Our target is an Hpt domain-containing protein from the bacterium Hoeflea. The site is a stretch of helix and its adjoining loop, where nonpolar side chains sit among charged ones.

Here is the target's sequence: MANQMMNASKLEELPAEARERIETLRLLFIERSRGHLEQIQELLALRKLPGERGAADADLMTLAHSLVGTAGIFGFQALGEAAFRFENTVREEGYSEAEFASAMADLLDQIKAME

And here is the starting binder, a nanobody of 120 residues: EVQLVESGGGLVQAGGSLRLSCAASGFDVSIEMMTWYRQAPGKEREWVAAITSNGVLFYADSVKGRFTISRDNSKNTVYLQMNSLKPEDTAVYYCNVTLKEDDGVEEEYWGQGTQVTVSS

Numbering runs sequentially along each chain, without any antibody scheme. Every structure, and every rise or fall in binding, comes from computation and has not been checked by experiment.

At the start, the binder gathers around the target's Leu49, touching it with Met33 in the CDR1 loop, Trp47 in the framework, and Ala50 and Phe58 in CDR2. The target's Pro50 rests against the binder's Tyr37 and Trp47, and its Glu42 meets the binder's Val56 and Phe58. Each trial makes one or more swaps in the best design so far, which we'll call the baseline.

The first trial changes the binder's glutamate 108 to aspartate, in CDR3. Compared with the baseline, this binder shows a predicted loss of affinity. Glu108 has no steady contact with the target, yet with the shorter acid the binder can't be placed reliably. The contacts don't explain why, and we keep the starting design.

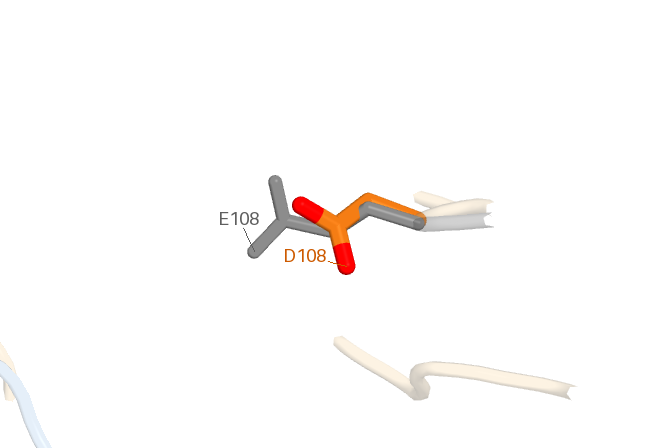
Glutamate 108 to aspartate, with the old side chain gray and the new one orange; target residues, blue in these close-ups, are too distant to appear here. These views use one predicted model apiece and draw its polar contacts as dashes; only those that persist from model to model count as bonds in the text.

Next is valine 29 to glycine, in the binder's CDR1. On its own, this variant is predicted to bind more tightly than the baseline. Neither side chain stays in touch with the target, but things shift elsewhere. The binder's Met33 trades the target's Ala45 for Lys48, and the binder's Glu106 forms a salt bridge with that same lysine. Perhaps glycine's flexible backbone lets the binder settle differently. Gly29 goes forward in the new baseline.

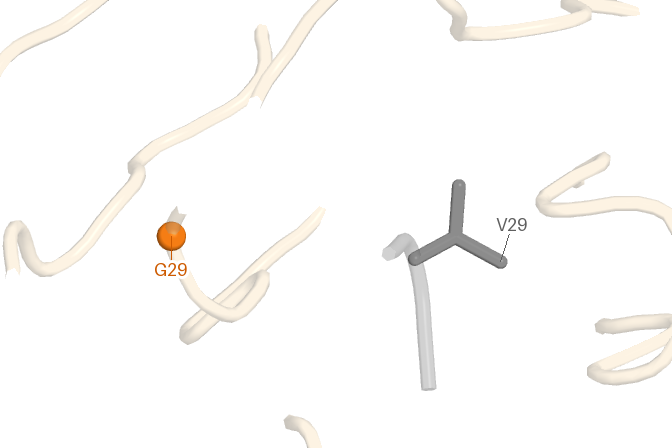
Valine 29 to glycine, with the old binder laid onto the new pose and no target residue near enough to draw.

Trial three combines threonine 35 to aspartate, alanine 50 to glycine, phenylalanine 58 to isoleucine and glutamate 106 to asparagine. The prediction classes this binder as strongly affinity-lowering. In the baseline, Thr35 grazes the target's Leu49, Ala50 and Phe58 lie against it, and Glu106 pairs with the target's Lys48. Afterward, no convincing complex emerges. Packing and charge change together, so we can't blame any one swap.

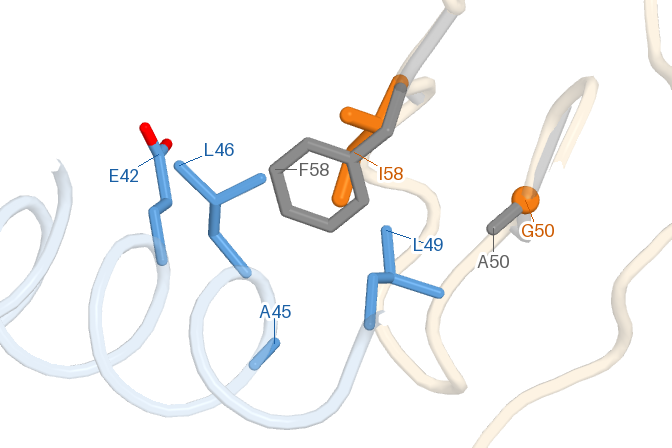
Phenylalanine 58 to isoleucine and alanine 50 to glycine, overlaid on the baseline pose beside the target's Glu42, Ala45, Leu46 and Leu49.

Now take glutamate 106 to tyrosine, in CDR3. Against the baseline, the binder carrying it shows a large drop in computed affinity. Glutamate offers a negative charge to the target's Lys48, whereas tyrosine is neutral and bulky, and the variant finds no dependable position on the target. Losing the salt bridge is the likely cause.

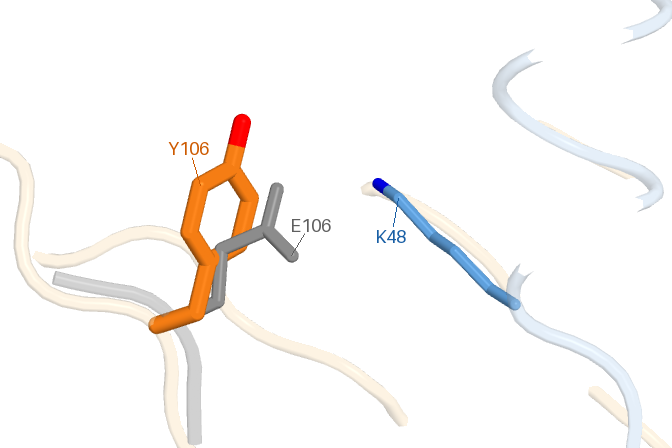
Glutamate 106 to tyrosine, superimposed on the baseline pose near the target's Lys48.

At the same position, we try glutamate 106 to leucine. This variant is expected to bind far less tightly than the baseline. Leucine is closer to glutamate in size, but it can't pair with the charge on the target's Lys48, and again the binder's placement is uncertain. Together, these swaps suggest that the charge is what matters here.

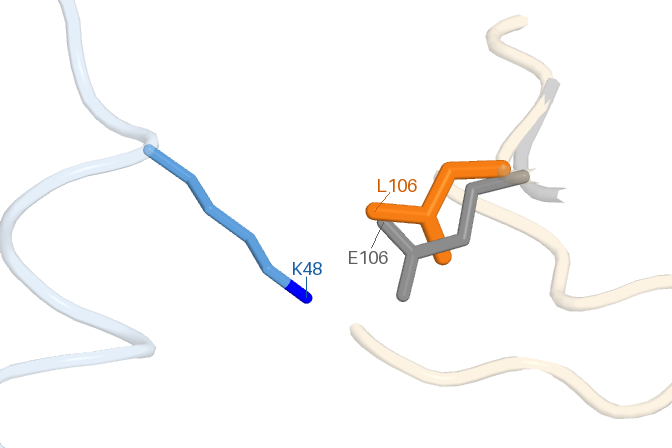
Glutamate 106 to leucine, set on the baseline pose with the target's Lys48.

Trial six brings methionine 33 to tyrosine, threonine 52 to serine, valine 56 to histidine and phenylalanine 58 to tyrosine. This set is predicted to lower affinity sharply. In the baseline binder, Thr52 only brushes the target's Ala45, while Met33, Val56 and Phe58 lay nonpolar surface along the site from Glu42 to Leu49. With polar rings in their places, no reliable complex appears, though we can't separate the contributions.

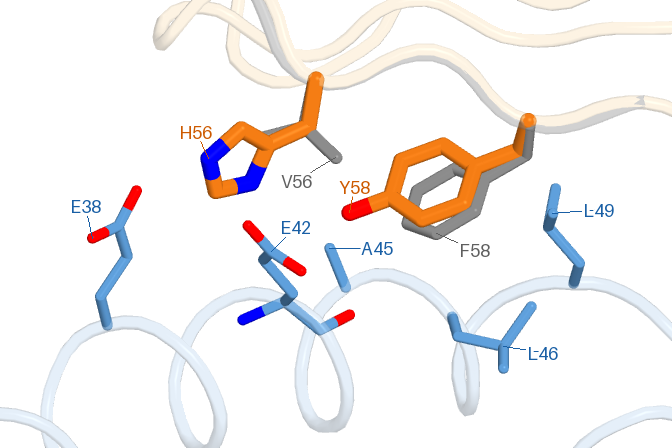
Phenylalanine 58 to tyrosine and valine 56 to histidine, overlaid on the baseline pose with the target's Glu38, Glu42, Ala45, Leu46 and Leu49.

Then comes methionine 33 to arginine, in CDR1. Relative to the baseline, this binder suffers a large loss of modelled affinity. Met33 leans on the target's Lys48 and Leu49, and the arginine variant has no clear way of docking. A positive charge beside a lysine and a leucine is plausibly a poor match for both.

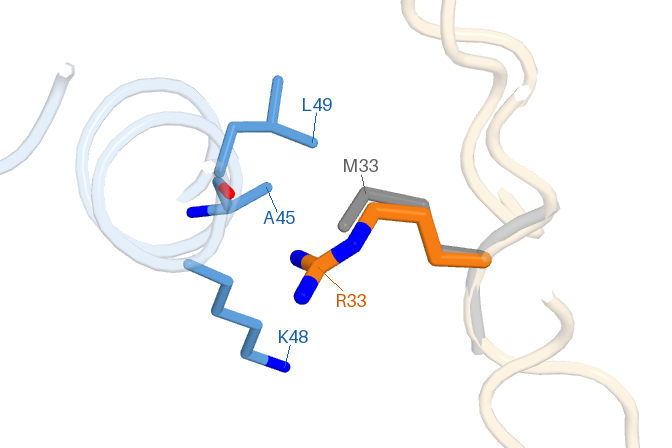
Methionine 33 to arginine, placed on the baseline pose by the target's Ala45, Lys48 and Leu49.

Trial eight is alanine 50 to glycine, in the binder's CDR2. Taken alone, it is predicted to give weaker binding than the baseline. Alanine's methyl group touches the target's Leu49, and glycine gives that up. The binder's Met33 loses Leu49 too. Its Trp47 lets go of the target's Pro50, backbone hydrogen bond included, and instead meets Leu46 and hydrogen-bonds to Glu52. That small methyl seems to support the packing around it.

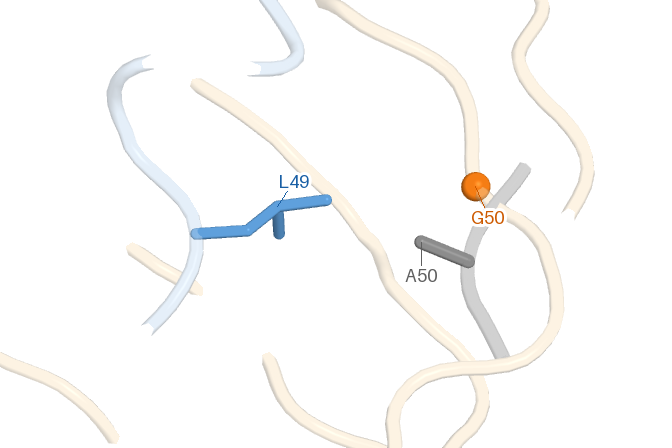
Alanine 50 to glycine, next to the target's Leu49.

Staying in CDR2, we change phenylalanine 58 to tyrosine. The calculation marks this variant as strongly affinity-lowering. The binder's Phe58 covers a nonpolar patch made of the target's Ala45, Leu46 and Leu49. Tyrosine adds only a hydroxyl, yet the binder no longer has a trustworthy pose. The hydroxyl may crowd the patch, or be buried without a hydrogen-bonding partner.

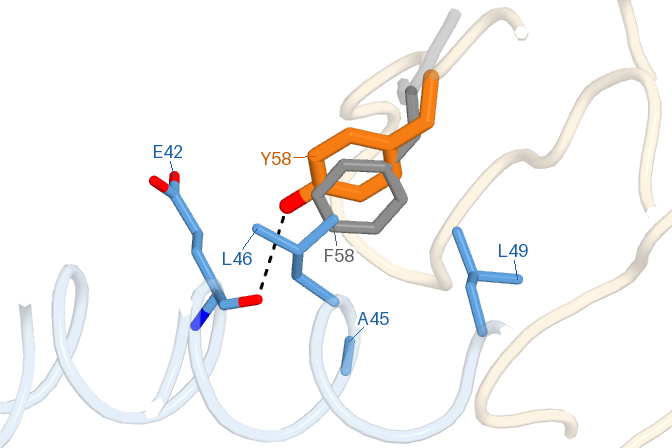
Phenylalanine 58 to tyrosine, among the target's Glu42, Ala45, Leu46 and Leu49.

What about phenylalanine 58 to serine? Next to the baseline, this binder shows a steep fall in predicted affinity. The ring over the target's Ala45, Leu46 and Leu49 gives way to a small polar group, and no well-defined complex results. Large or small, a side chain bearing a hydroxyl appears to suit this patch poorly.

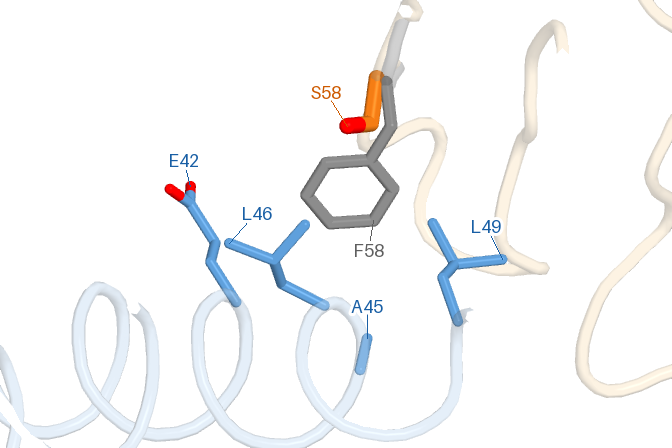
Phenylalanine 58 to serine, laid onto the baseline pose with the target's Glu42, Ala45, Leu46 and Leu49.

Trial eleven joins methionine 33 to proline, alanine 50 to methionine, threonine 52 to alanine and phenylalanine 58 to tyrosine. This variant is expected to bind much more weakly than the baseline. The binder's Met33, Ala50 and Phe58 all touch the target's Leu49, and we can't say with confidence where their replacements sit. Tyr58 could account for the drop by itself, so we learn little about the others.

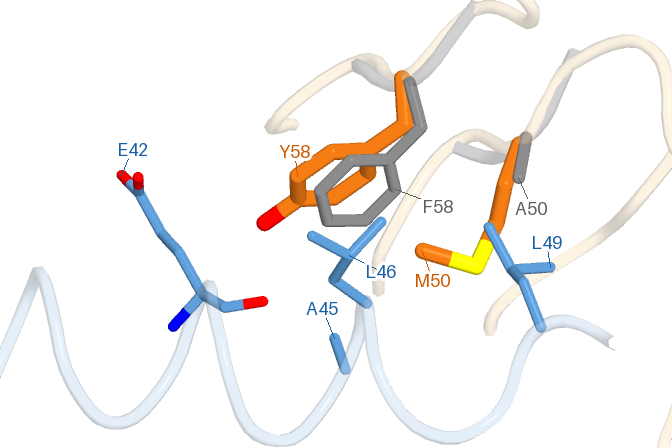
Phenylalanine 58 to tyrosine and alanine 50 to methionine, overlaid on the baseline pose by the target's Glu42, Ala45, Leu46 and Leu49.

Now consider valine 56 to glutamine, also in CDR2. This swap is computed to reduce affinity greatly. The binder's Val56 rests against the target's Glu42, and with glutamine the bound arrangement becomes uncertain. A flexible, polar amide may pack less well there than compact valine, although the contacts don't account for so large an effect.

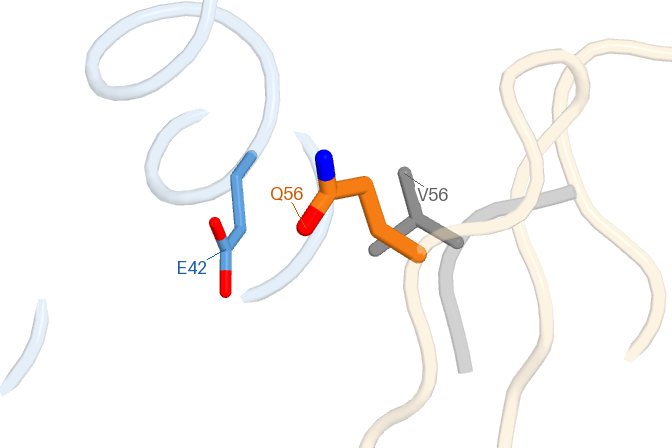
Valine 56 to glutamine, beside the target's Glu42.

Trial thirteen takes methionine 33 to arginine, serine 53 to glycine, valine 56 to alanine and threonine 98 to isoleucine. Compared with the baseline, this binder shows a large predicted loss of affinity. Its Ser53 and Thr98 have no lasting contacts beforehand, while Met33 and Val56 are in the interface. No credible pose remains, and Arg33, which already does this alone, is the natural suspect.

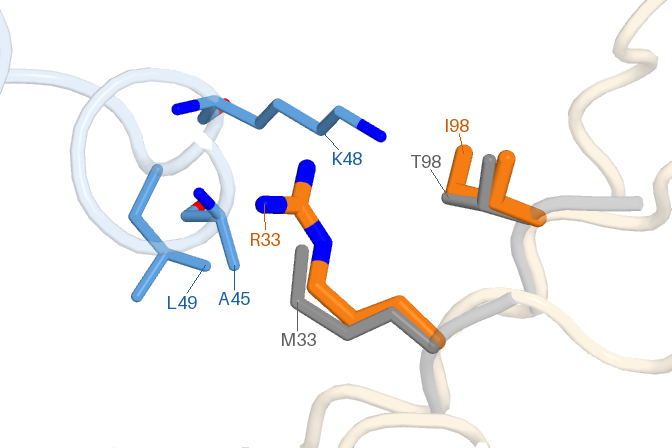
Methionine 33 to arginine and threonine 98 to isoleucine, superimposed on the baseline pose with the target's Ala45, Lys48 and Leu49.

Next we try phenylalanine 58 to valine. By prediction, this variant may well bind about as tightly as the baseline. Of the target's Ala45, Leu46 and Leu49, valine reaches only Leu46. Meanwhile the binder's Trp47 leaves the target's Pro50, gaining Leu46 and a hydrogen bond to Glu52, and the binder's Val56 picks up the target's Gln41. A smaller nonpolar residue seems tolerable when its neighbours compensate. With no gain, the baseline keeps Phe58.

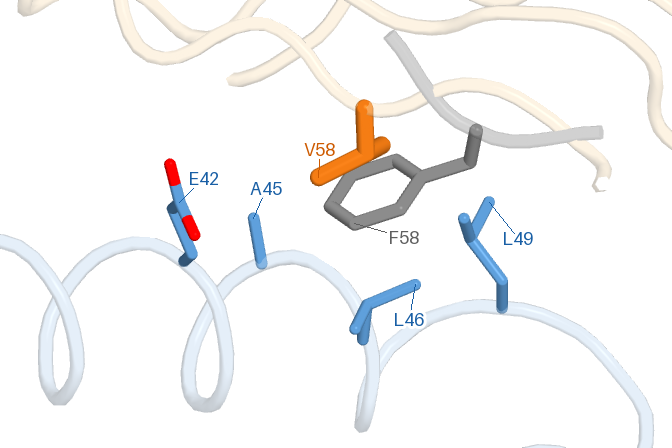
Phenylalanine 58 to valine, facing the target's Glu42, Ala45, Leu46 and Leu49.

Trial fifteen is valine 56 to alanine. The prediction labels it roughly affinity-preserving. Alanine still touches the target's Glu42, though the binder's Trp47 loses its packing against the target's Pro50. A methyl group is apparently enough at this position, but the swap isn't carried forward.

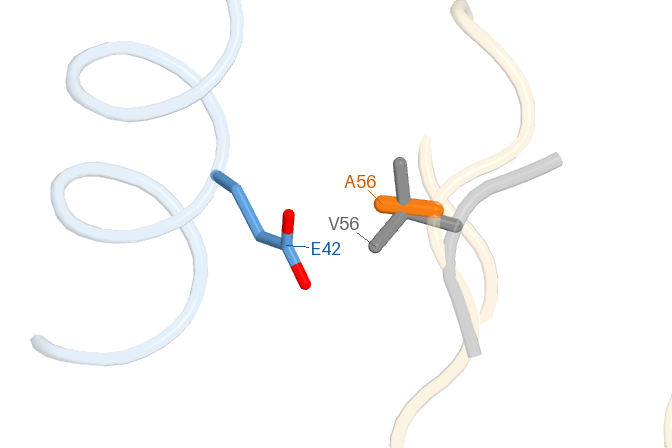
Valine 56 to alanine, alongside the target's Glu42.

Then we have serine 53 to glycine, in CDR2. Against the baseline, this binder shows essentially no change in computed affinity. Neither residue engages the target steadily, and no contacts change elsewhere, so the baseline stands.

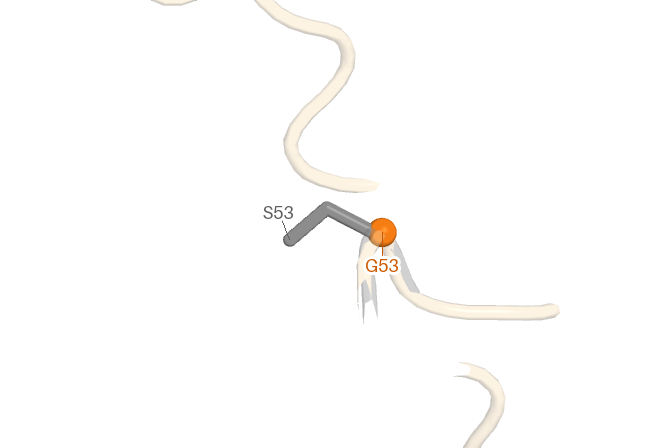
Serine 53 to glycine, with no target residue close enough to show.

Trial seventeen combines serine 53 to glycine, valine 56 to tyrosine, threonine 98 to isoleucine and glutamate 108 to aspartate. This variant is predicted to bind more tightly than the baseline. Where the binder's Val56 touches just the target's Glu42, Tyr56 lies against Gln41 and Glu42 and hydrogen-bonds to the backbone of Glu38. The binder's Ile98, in CDR3, only skims the target's Lys48, and its Gly53 and Asp108 make no steady contact.

Tyr56 is the tempting explanation, since its ring can spread along the helix while presenting a polar tip. But neither it nor Ile98 is tested alone, so the credit belongs to the set. Notice that Asp108, unfavourable by itself in the starting design, is part of that set. All four swaps are kept.

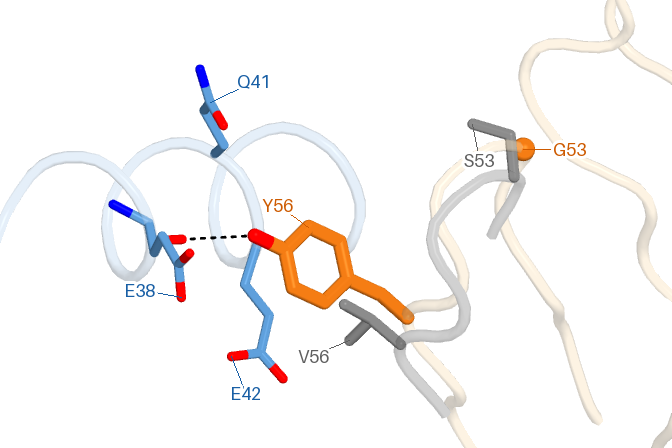
Valine 56 to tyrosine and serine 53 to glycine, with the target's Glu38, Gln41 and Glu42.

That gives us the best design overall, carrying Gly29, Gly53, Tyr56, Ile98 and Asp108. It is predicted to bind far better than the start, with moderate confidence in the modelled interface.

Its sequence is: EVQLVESGGGLVQAGGSLRLSCAASGFDGSIEMMTWYRQAPGKEREWVAAITGNGYLFYADSVKGRFTISRDNSKNTVYLQMNSLKPEDTAVYYCNVILKEDDGVEEDYWGQGTQVTVSS

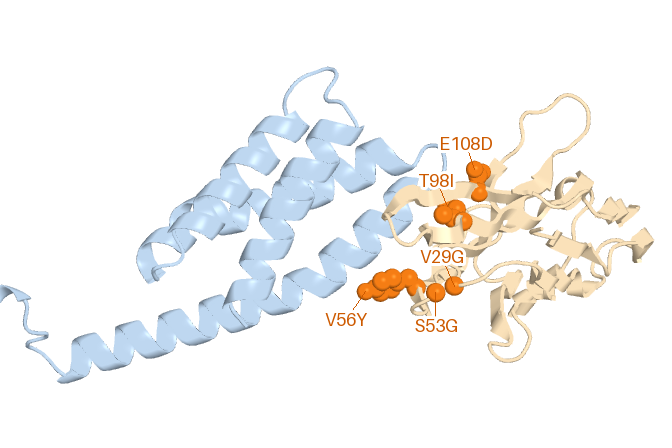
The whole final complex, with the target pale blue, the binder pale orange and the side chains that differ from the start as orange spheres.

So what does this target want from a binder? The predictions favor close, largely nonpolar packing around the target's Leu49, supplied by the binder's Met33, Thr35, Trp47, Ala50 and Phe58, with Tyr37 and Trp47 against the target's Pro50. At binder position 58 they favor a nonpolar side chain, with valine doing about as well as phenylalanine. Beside that core, they favor glutamate at binder position 106 to pair with the target's Lys48, a bridge that appears once glycine occupies binder position 29. At position 56, valine or alanine serves, and the best combination has a tyrosine reaching along the target's helix.

The predictions argue against arginine at binder position 33, removing the methyl at 50, glutamine at 56, a hydroxyl at 58 and an uncharged residue at 106. In short, they favor covering the target's leucines with nonpolar side chains and answering the neighbouring lysine with a negative charge.